Client: My target is a bacterial mRNA interferase toxin of the RelE/StbE family, from a type II toxin-antitoxin system. Where does my 91-residue minibinder sit on it?

Target: MARYTLDIKPSARKELERLSDKLLANLVSRIDGLVVSPRPSACKKLRGYKDLWRIRFGDHRIVYIIDDDHKTVSVTRIAHRRDVYEQ

Starting binder: MEEEAKKIIKEFASAGMGGKVLRGHLARKLRKVAKSEEEKELADKVEKALKADNLDEAAKYMIELAKVDPKAVGKRLYRQLKAYKEAKASQ

The predicted pose of the binder on its target:
């Protein structure tokens, strides 16, 4: 089973670093899980975007790109449920 | 205290790229609880060691910082480890 390389874009890193201890730990745990399983059962592909995916935790979404050719997952944004992707 | 600091560092190291975010978060929080100039210098050394991926050095300076301010620093480290362990258990 192939493992993916994980990249967390600077904007997503900044969003994560400002979260509470508990929320940060939970989101980081989900993000690291993408290395083994980039398409977990809770994931959804975002319509209208090339290879853009999201998973949920609480009111937050982890938005990421999967590149199967290079085996990379790139976390691009940590969004709140009322952000542009949901509205 | 030394064993707890090493355990926290090893947990952060095993988290991969997400661990680098956890390290950044911890470094920022340690600087916030640091009050004296000695504490601030040690917190800066922890941050630099974490950025350089020198985890043994980071643990060394975290232990020194906790000796100077055991309540504030020890409580900070404990909260971070507890939050991480709880998140892993609910995965």

Consultant: Its second and fifth helices lie against a mostly helical surface beside a strand, where hydrophobic side chains are flanked by acidic ones. All structures and binding changes here come from computation, not measurement. Each mutant is compared with the template, the best design so far.

Client: What does Met17Gln/Ser90Thr do to the binder?

Consultant: Computed binding goes up, and this becomes the template. In helix 2, Gln17 keeps methionine's contact with target Leu6 but loses Ile8. In helix 5, Thr90 hydrogen-bonds to target Asn26, which serine only grazes. That bond may help, but neither substitution is tested alone.

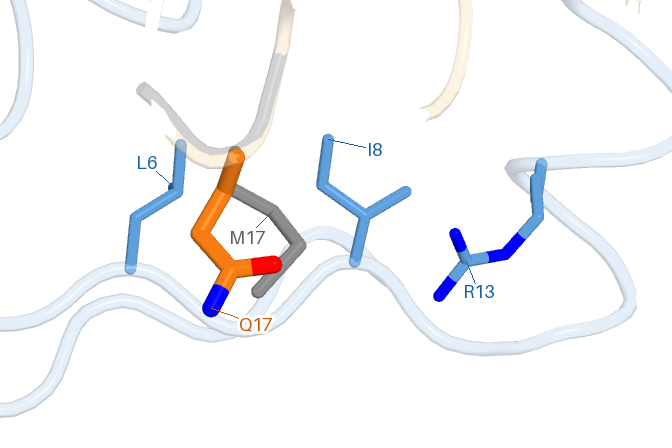
Met17Gln near target Leu6, Ile8 and Arg13, with the old side chain gray, the new one orange and target residues blue. Only one of the repeated predictions is pictured each time, with dashes for its possible hydrogen bonds; the text counts only contacts that most of the models share.

Client: And Lys20Phe?

Consultant: It underperforms badly in silico. Lys20, in helix 2, only brushes target Arg13, yet with phenylalanine the binder has no reliable placement. So slight a contact doesn't explain the loss.

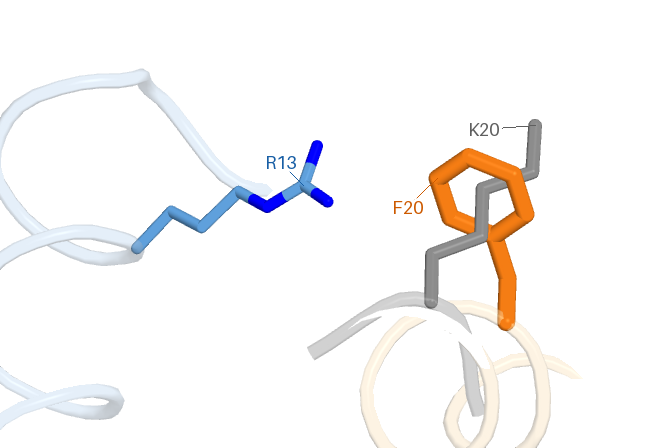
Lys20Phe beside target Arg13.

Client: What about Gly18Arg/Lys20Phe/Arg28His?

Consultant: It comes out far behind in the prediction. In the template, the Gly18 backbone hydrogen-bonds to target Asp32, and Arg28 forms a salt bridge with target Glu17. The mutant can't be placed confidently, and Lys20Phe alone could account for that.

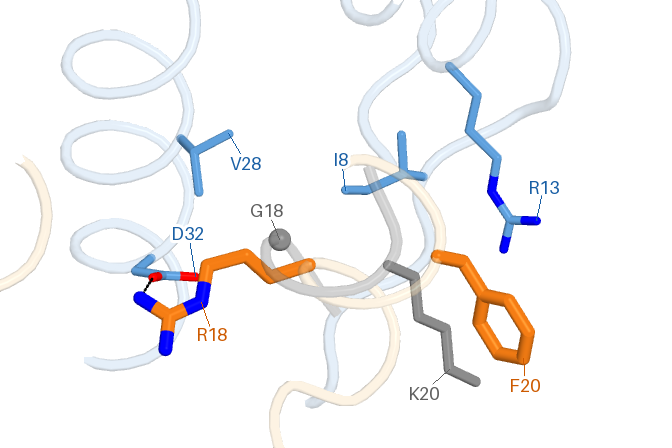
Gly18Arg/Lys20Phe with target Ile8, Arg13, Val28 and Asp32.

Client: Arg28His by itself?

Consultant: Computed binding goes down. Histidine, shorter and mostly neutral, gives up the salt bridge and only skims target Glu17 and Arg18. The bond from Gly18 to target Asp32 also disappears, and both losses may contribute.

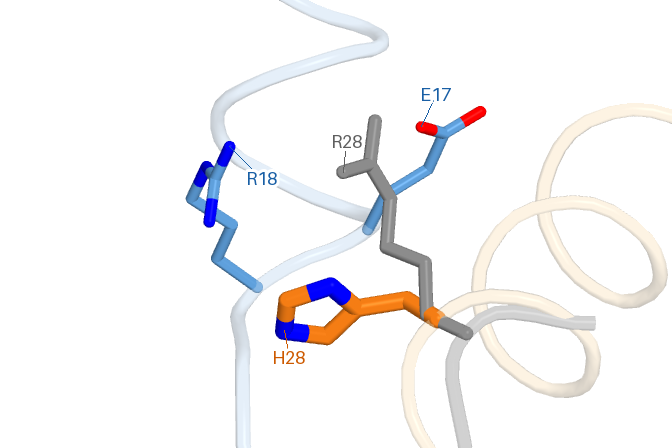
Arg28His beside target Glu17 and Arg18.

Client: How does Gly24Tyr/Lys29Arg/Gln80Asn fare?

Consultant: It underperforms heavily in silico. The original residues make only glancing contacts, Gly24 with target Glu17 and the other two with target Asp21. The mutant's position is uncertain, so I can't single out a cause.

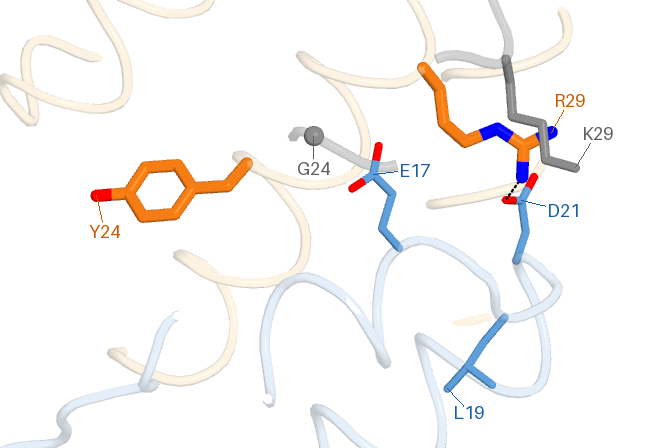
Gly24Tyr/Lys29Arg near target Glu17, Leu19 and Asp21.

Client: And Gln17Arg/Gln80Arg/Glu86Asp?

Consultant: Computed binding goes down sharply. In the template, Gln17 rests on target Leu6, while Gln80 and Glu86 hardly reach target Asp21 and Lys22. No dependable complex emerges to show which substitution matters.

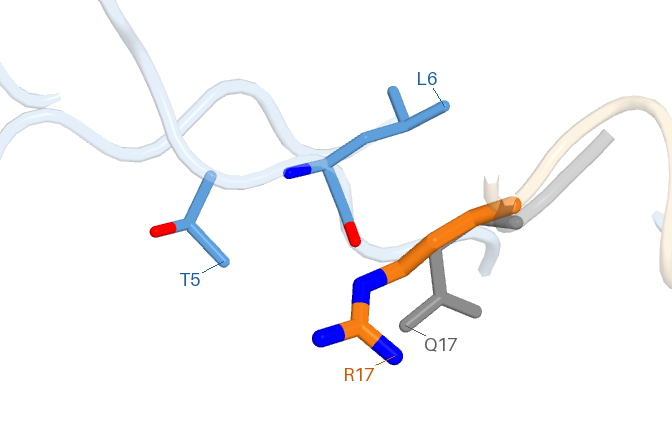
Gln17Arg beside target Thr5 and Leu6.

Client: What happens with Gln80Tyr/Tyr84Ile?

Consultant: It comes out behind in the prediction. Gln80 and Tyr84, in helix 5, lightly touch target Asp21 and Ala25 respectively. The mutant has no convincing fit, which those marginal contacts leave unexplained.

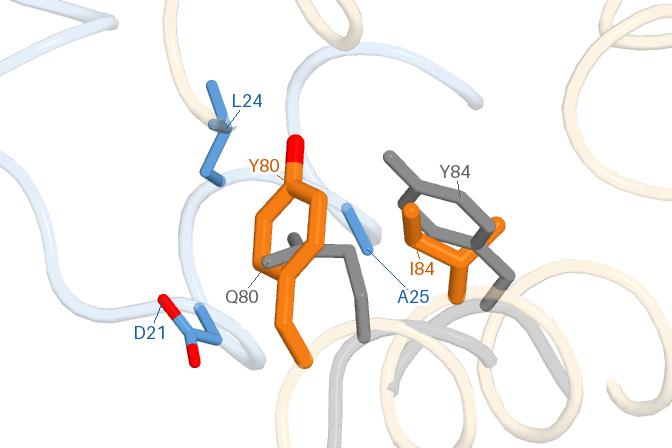
Gln80Tyr/Tyr84Ile near target Asp21, Leu24 and Ala25.

Client: Leu22Ile/Arg28Asn?

Consultant: This mutant underperforms in silico. Ile22 covers target Leu24 and Val28 as leucine does, but Asn28 loses the salt bridge to target Glu17, and Gly18 loses its bond to target Asp32. New contacts from Gln17 and Gln80 to target Asp7 and Asp21 apparently don't compensate. The resemblance to Arg28His suggests position 28, without isolating it.

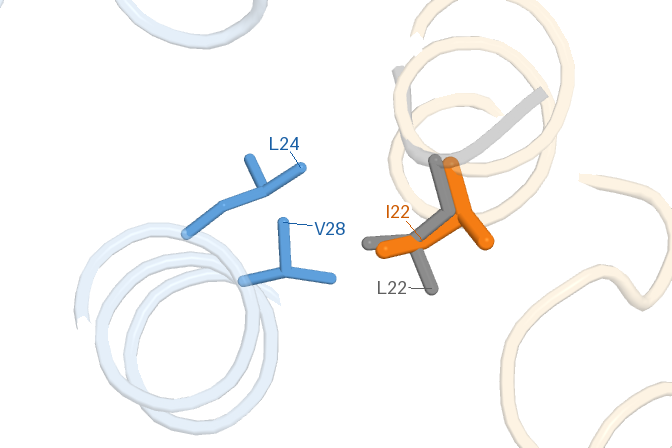
Leu22Ile against target Leu24 and Val28.

Client: What about Gly18Ile/Leu22Phe/His25Gln?

Consultant: It comes out ahead in the prediction and becomes the template. Ile18 trades glycine's backbone bond for hydrophobic contact with target Leu6 and Val28, and Phe22 lays a larger side chain over target Leu24 and Val28. Gln25 keeps histidine's contact with target Leu24 and bond to Asp21, adding contact with Glu17 and a bond to the Leu19 backbone. Binder Gln17 also gains a bond to the backbone of target Ile8. Fuller burial of the hydrophobic patch is a plausible reason, though the three substitutions arrive together.

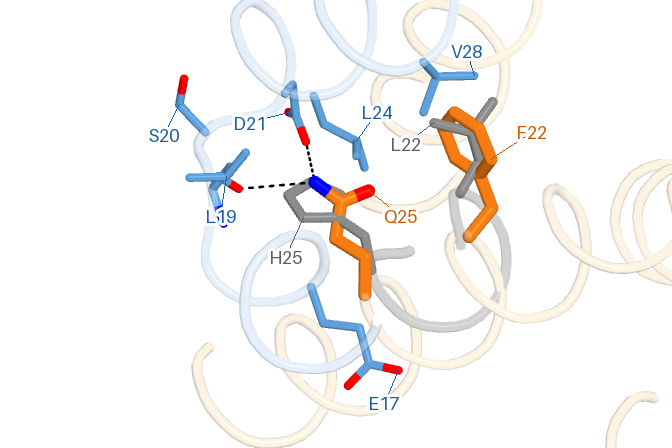
Leu22Phe/His25Gln with target Glu17, Leu19, Asp21, Leu24 and Val28.

Client: And Gln25Leu/Glu86Gln?

Consultant: Computed binding goes down steeply, and no trustworthy arrangement appears. Leucine's side chain can't make Gln25's hydrogen bonds to target Leu19 and Asp21. Since Glu86 only grazes target Ala25, position 25 is the likelier cause.

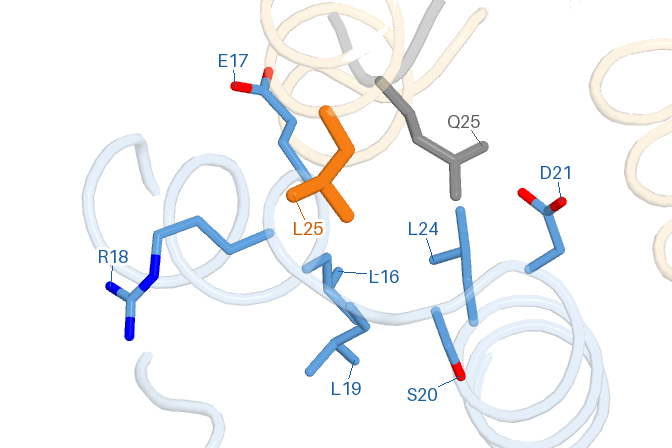
Gln25Leu, laid onto the earlier design's pose, near target Glu17, Leu19, Asp21 and Leu24.

Client: How about Ile18Tyr/Ala83Leu/Gln91Ser?

Consultant: It falls far behind in the prediction. In the template, Ile18 meets target Leu6 and Val28, Ala83 meets target Asp21, and the terminal Gln91 meets target Asp32. Larger residues at 18 and 83 might crowd the interface, but the mutant's placement is too uncertain to tell.

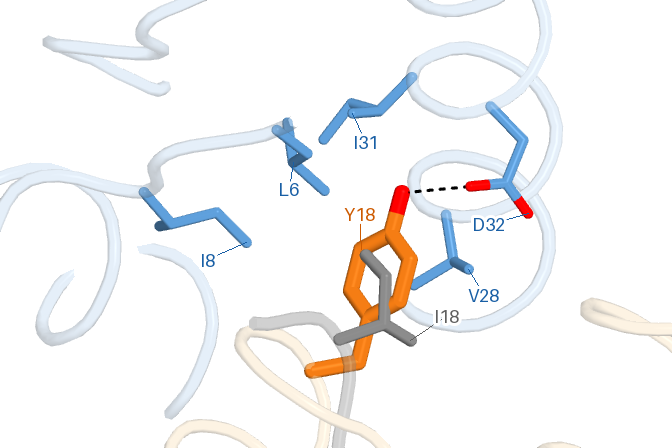
Ile18Tyr among target Leu6, Ile8, Val28, Ile31 and Asp32.

Client: Ala87Asp?

Consultant: It underperforms severely in silico, with no reliable complex. Ala87 tucks helix 5 against target Ala25 and Val28. Aspartate probably brings too much bulk and an unpaired charge into that nonpolar spot.

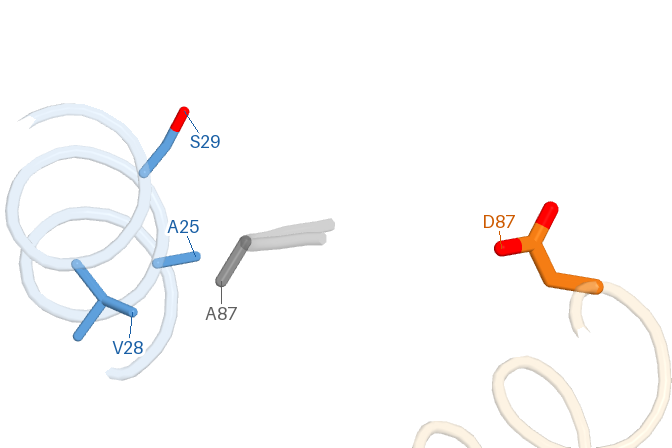
Ala87Asp, laid onto the earlier design's pose, beside target Ala25, Val28 and Ser29.

Client: What does Lys29Arg do alone?

Consultant: Computed binding goes down a long way. Lysine scarcely reaches target Leu19 and Asp21, whereas arginine hydrogen-bonds to the former's backbone and forms a salt bridge with the latter. These contacts look favorable and don't explain the result.

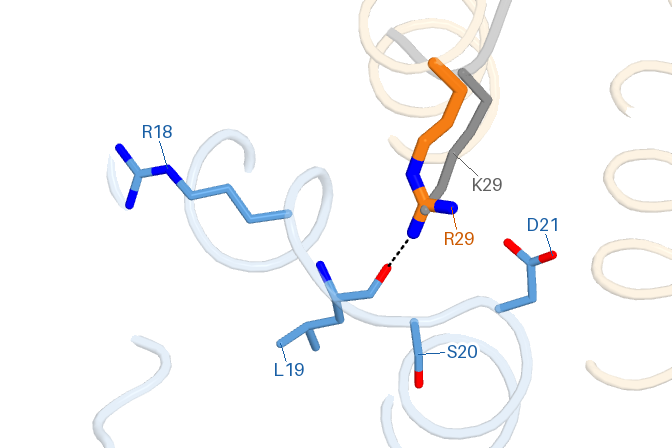
Lys29Arg near target Arg18, Leu19, Ser20 and Asp21.

Client: And Gln25His?

Consultant: It strongly outperforms the template in silico and is carried forward. The restored histidine keeps the bond to the target's Leu19 backbone and the contacts with its Glu17 and Leu24, and lies against its Asp21 instead of hydrogen-bonding there. Binder Val21 shifts from target Leu24 to Ile8, and Arg28 ends up near the like-charged target Arg18. The ring may simply fill this space better. This also suggests that the earlier gain comes from Gly18Ile/Leu22Phe, despite His25Gln.

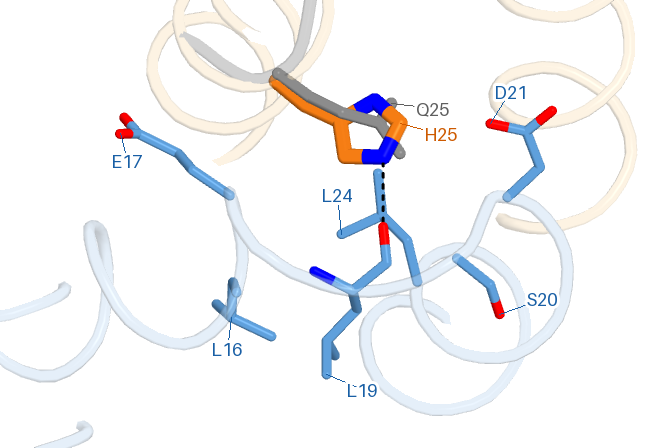
Gln25His among target Glu17, Leu19, Asp21 and Leu24.

Client: What about Arg76Lys?

Consultant: It comes out far behind in the prediction. Either residue forms a salt bridge from helix 5 to target Asp21. His25 gains a bond to that aspartate, while Val21 loses target Ile8. Arginine's broader charged group may hold the geometry better, but the contacts don't clearly explain so large a drop.

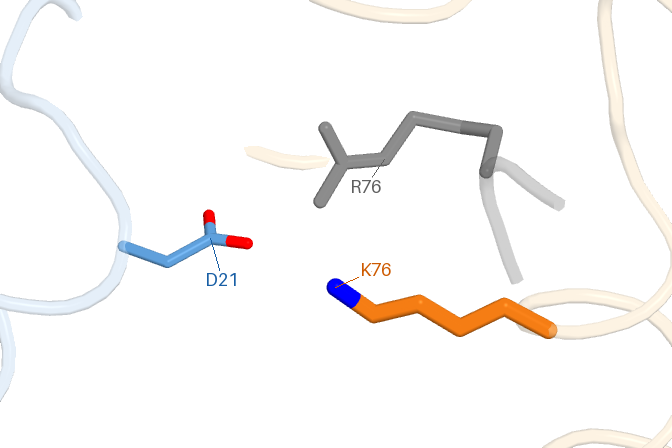
Arg76Lys at target Asp21, with the old binder laid onto the new pose.

Client: Ile18Arg/Lys20Phe?

Consultant: Computed binding goes down sharply. Arg18 keeps target Val28 and pairs with Asp32 but leaves Leu6, and binder Lys88 loses its own salt bridge to that aspartate. Phe20, like lysine, only skims target Arg13 and Glu17. Lys20Phe is harmful alone in an earlier template, so either substitution could be responsible.

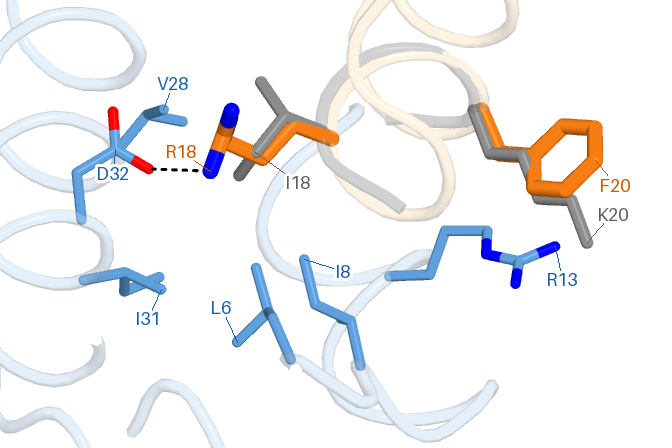
Ile18Arg/Lys20Phe with target Leu6, Arg13, Val28 and Asp32.

Client: And Ile18Arg/Arg28His/Gly74Ala?

Consultant: It underperforms by a wide margin in silico. Arg18 again exchanges target Leu6 for Asp32, and Lys88 again loses its bridge. His28 keeps arginine's contact with target Arg18 without the like charge, and position 74 makes no lasting contact either way. Arg18 may be sacrificing hydrophobic contact merely to replace an existing salt bridge.

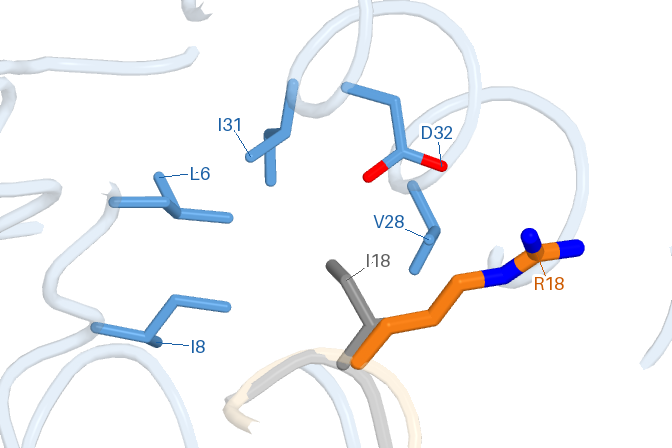
Ile18Arg near target Leu6, Val28 and Asp32.

Client: How does Ile18His fare?

Consultant: The prediction puts it far behind. Histidine keeps target Leu6 and Val28, reaches Ile31 and hydrogen-bonds to Asp32, but binder Lys88 loses its salt bridge. This isolated substitution suggests that position 18 suits a nonpolar side chain that leaves the aspartate to Lys88.

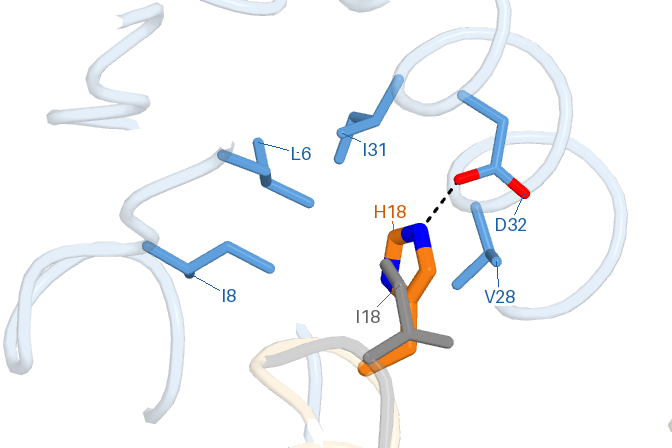
Ile18His with target Leu6, Val28, Ile31 and Asp32.

Client: What about Ser14Glu/Phe22Leu/Arg76Lys?

Consultant: Computed binding goes down greatly. Position 14, in helix 1, stays off the interface. Leu22 keeps target Leu24 but loses Val28. Target Asp21 loses its salt bridge with position 76 and its contact with Ala83, though it gains a bond from His25. Reduced hydrophobic coverage may matter, but Arg76Lys is already costly alone.

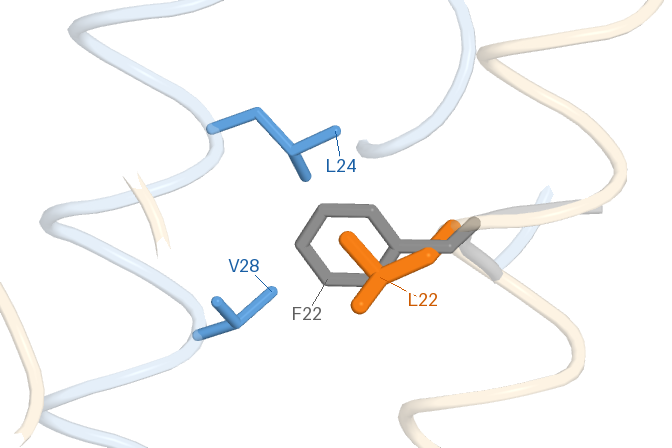
Phe22Leu against target Leu24 and Val28.

Client: Which design is best overall?

Consultant: The template after Gln25His, which differs from the start by Met17Gln/Gly18Ile/Leu22Phe/Ser90Thr. It comes out far ahead of the start in the prediction, with a confidently modelled interface.

Final binder: MEEEAKKIIKEFASAGQIGKVFRGHLARKLRKVAKSEEEKELADKVEKALKADNLDEAAKYMIELAKVDPKAVGKRLYRQLKAYKEAKATQ

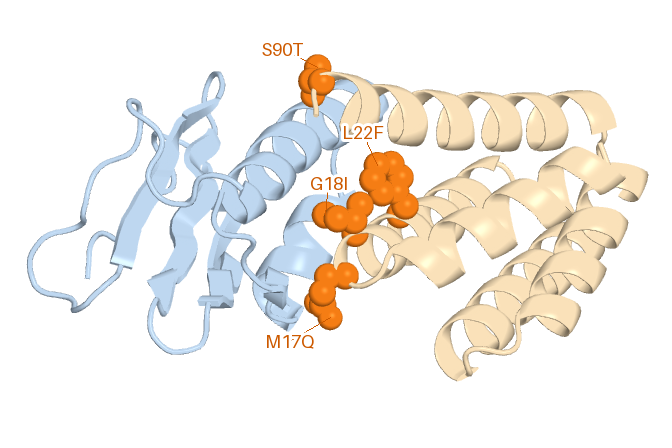
The whole final complex, with the target pale blue, the binder pale orange and side chains that differ from the start as orange spheres.

Client: So what does this target want from a binder?

Consultant: The predictions favor a hydrophobic face on helix 2: Ile18 over target Leu6 and Val28, Val21 against target Ile8 and Leu16, and Phe22 over target Leu24 and Val28. Polar residues flank it and bond to the target's backbone, Gln17 at Ile8 and His25 at Leu19, with histidine clearly preferred over glutamine at 25.

On helix 5, they favor arginine at 76 for target Asp21 and a small nonpolar residue at 87, and perhaps at 83. In the final model, Lys88 pairs with target Asp32 and Thr90 bonds to target Ser29.

They disfavor histidine and probably arginine at 18, phenylalanine at 20, arginine at 29, lysine at 76 and aspartate at 87, and no mutant replacing Arg28 improves computed binding. An extra polar contact is no guarantee of a predicted gain, especially when it takes a partner from another binder residue.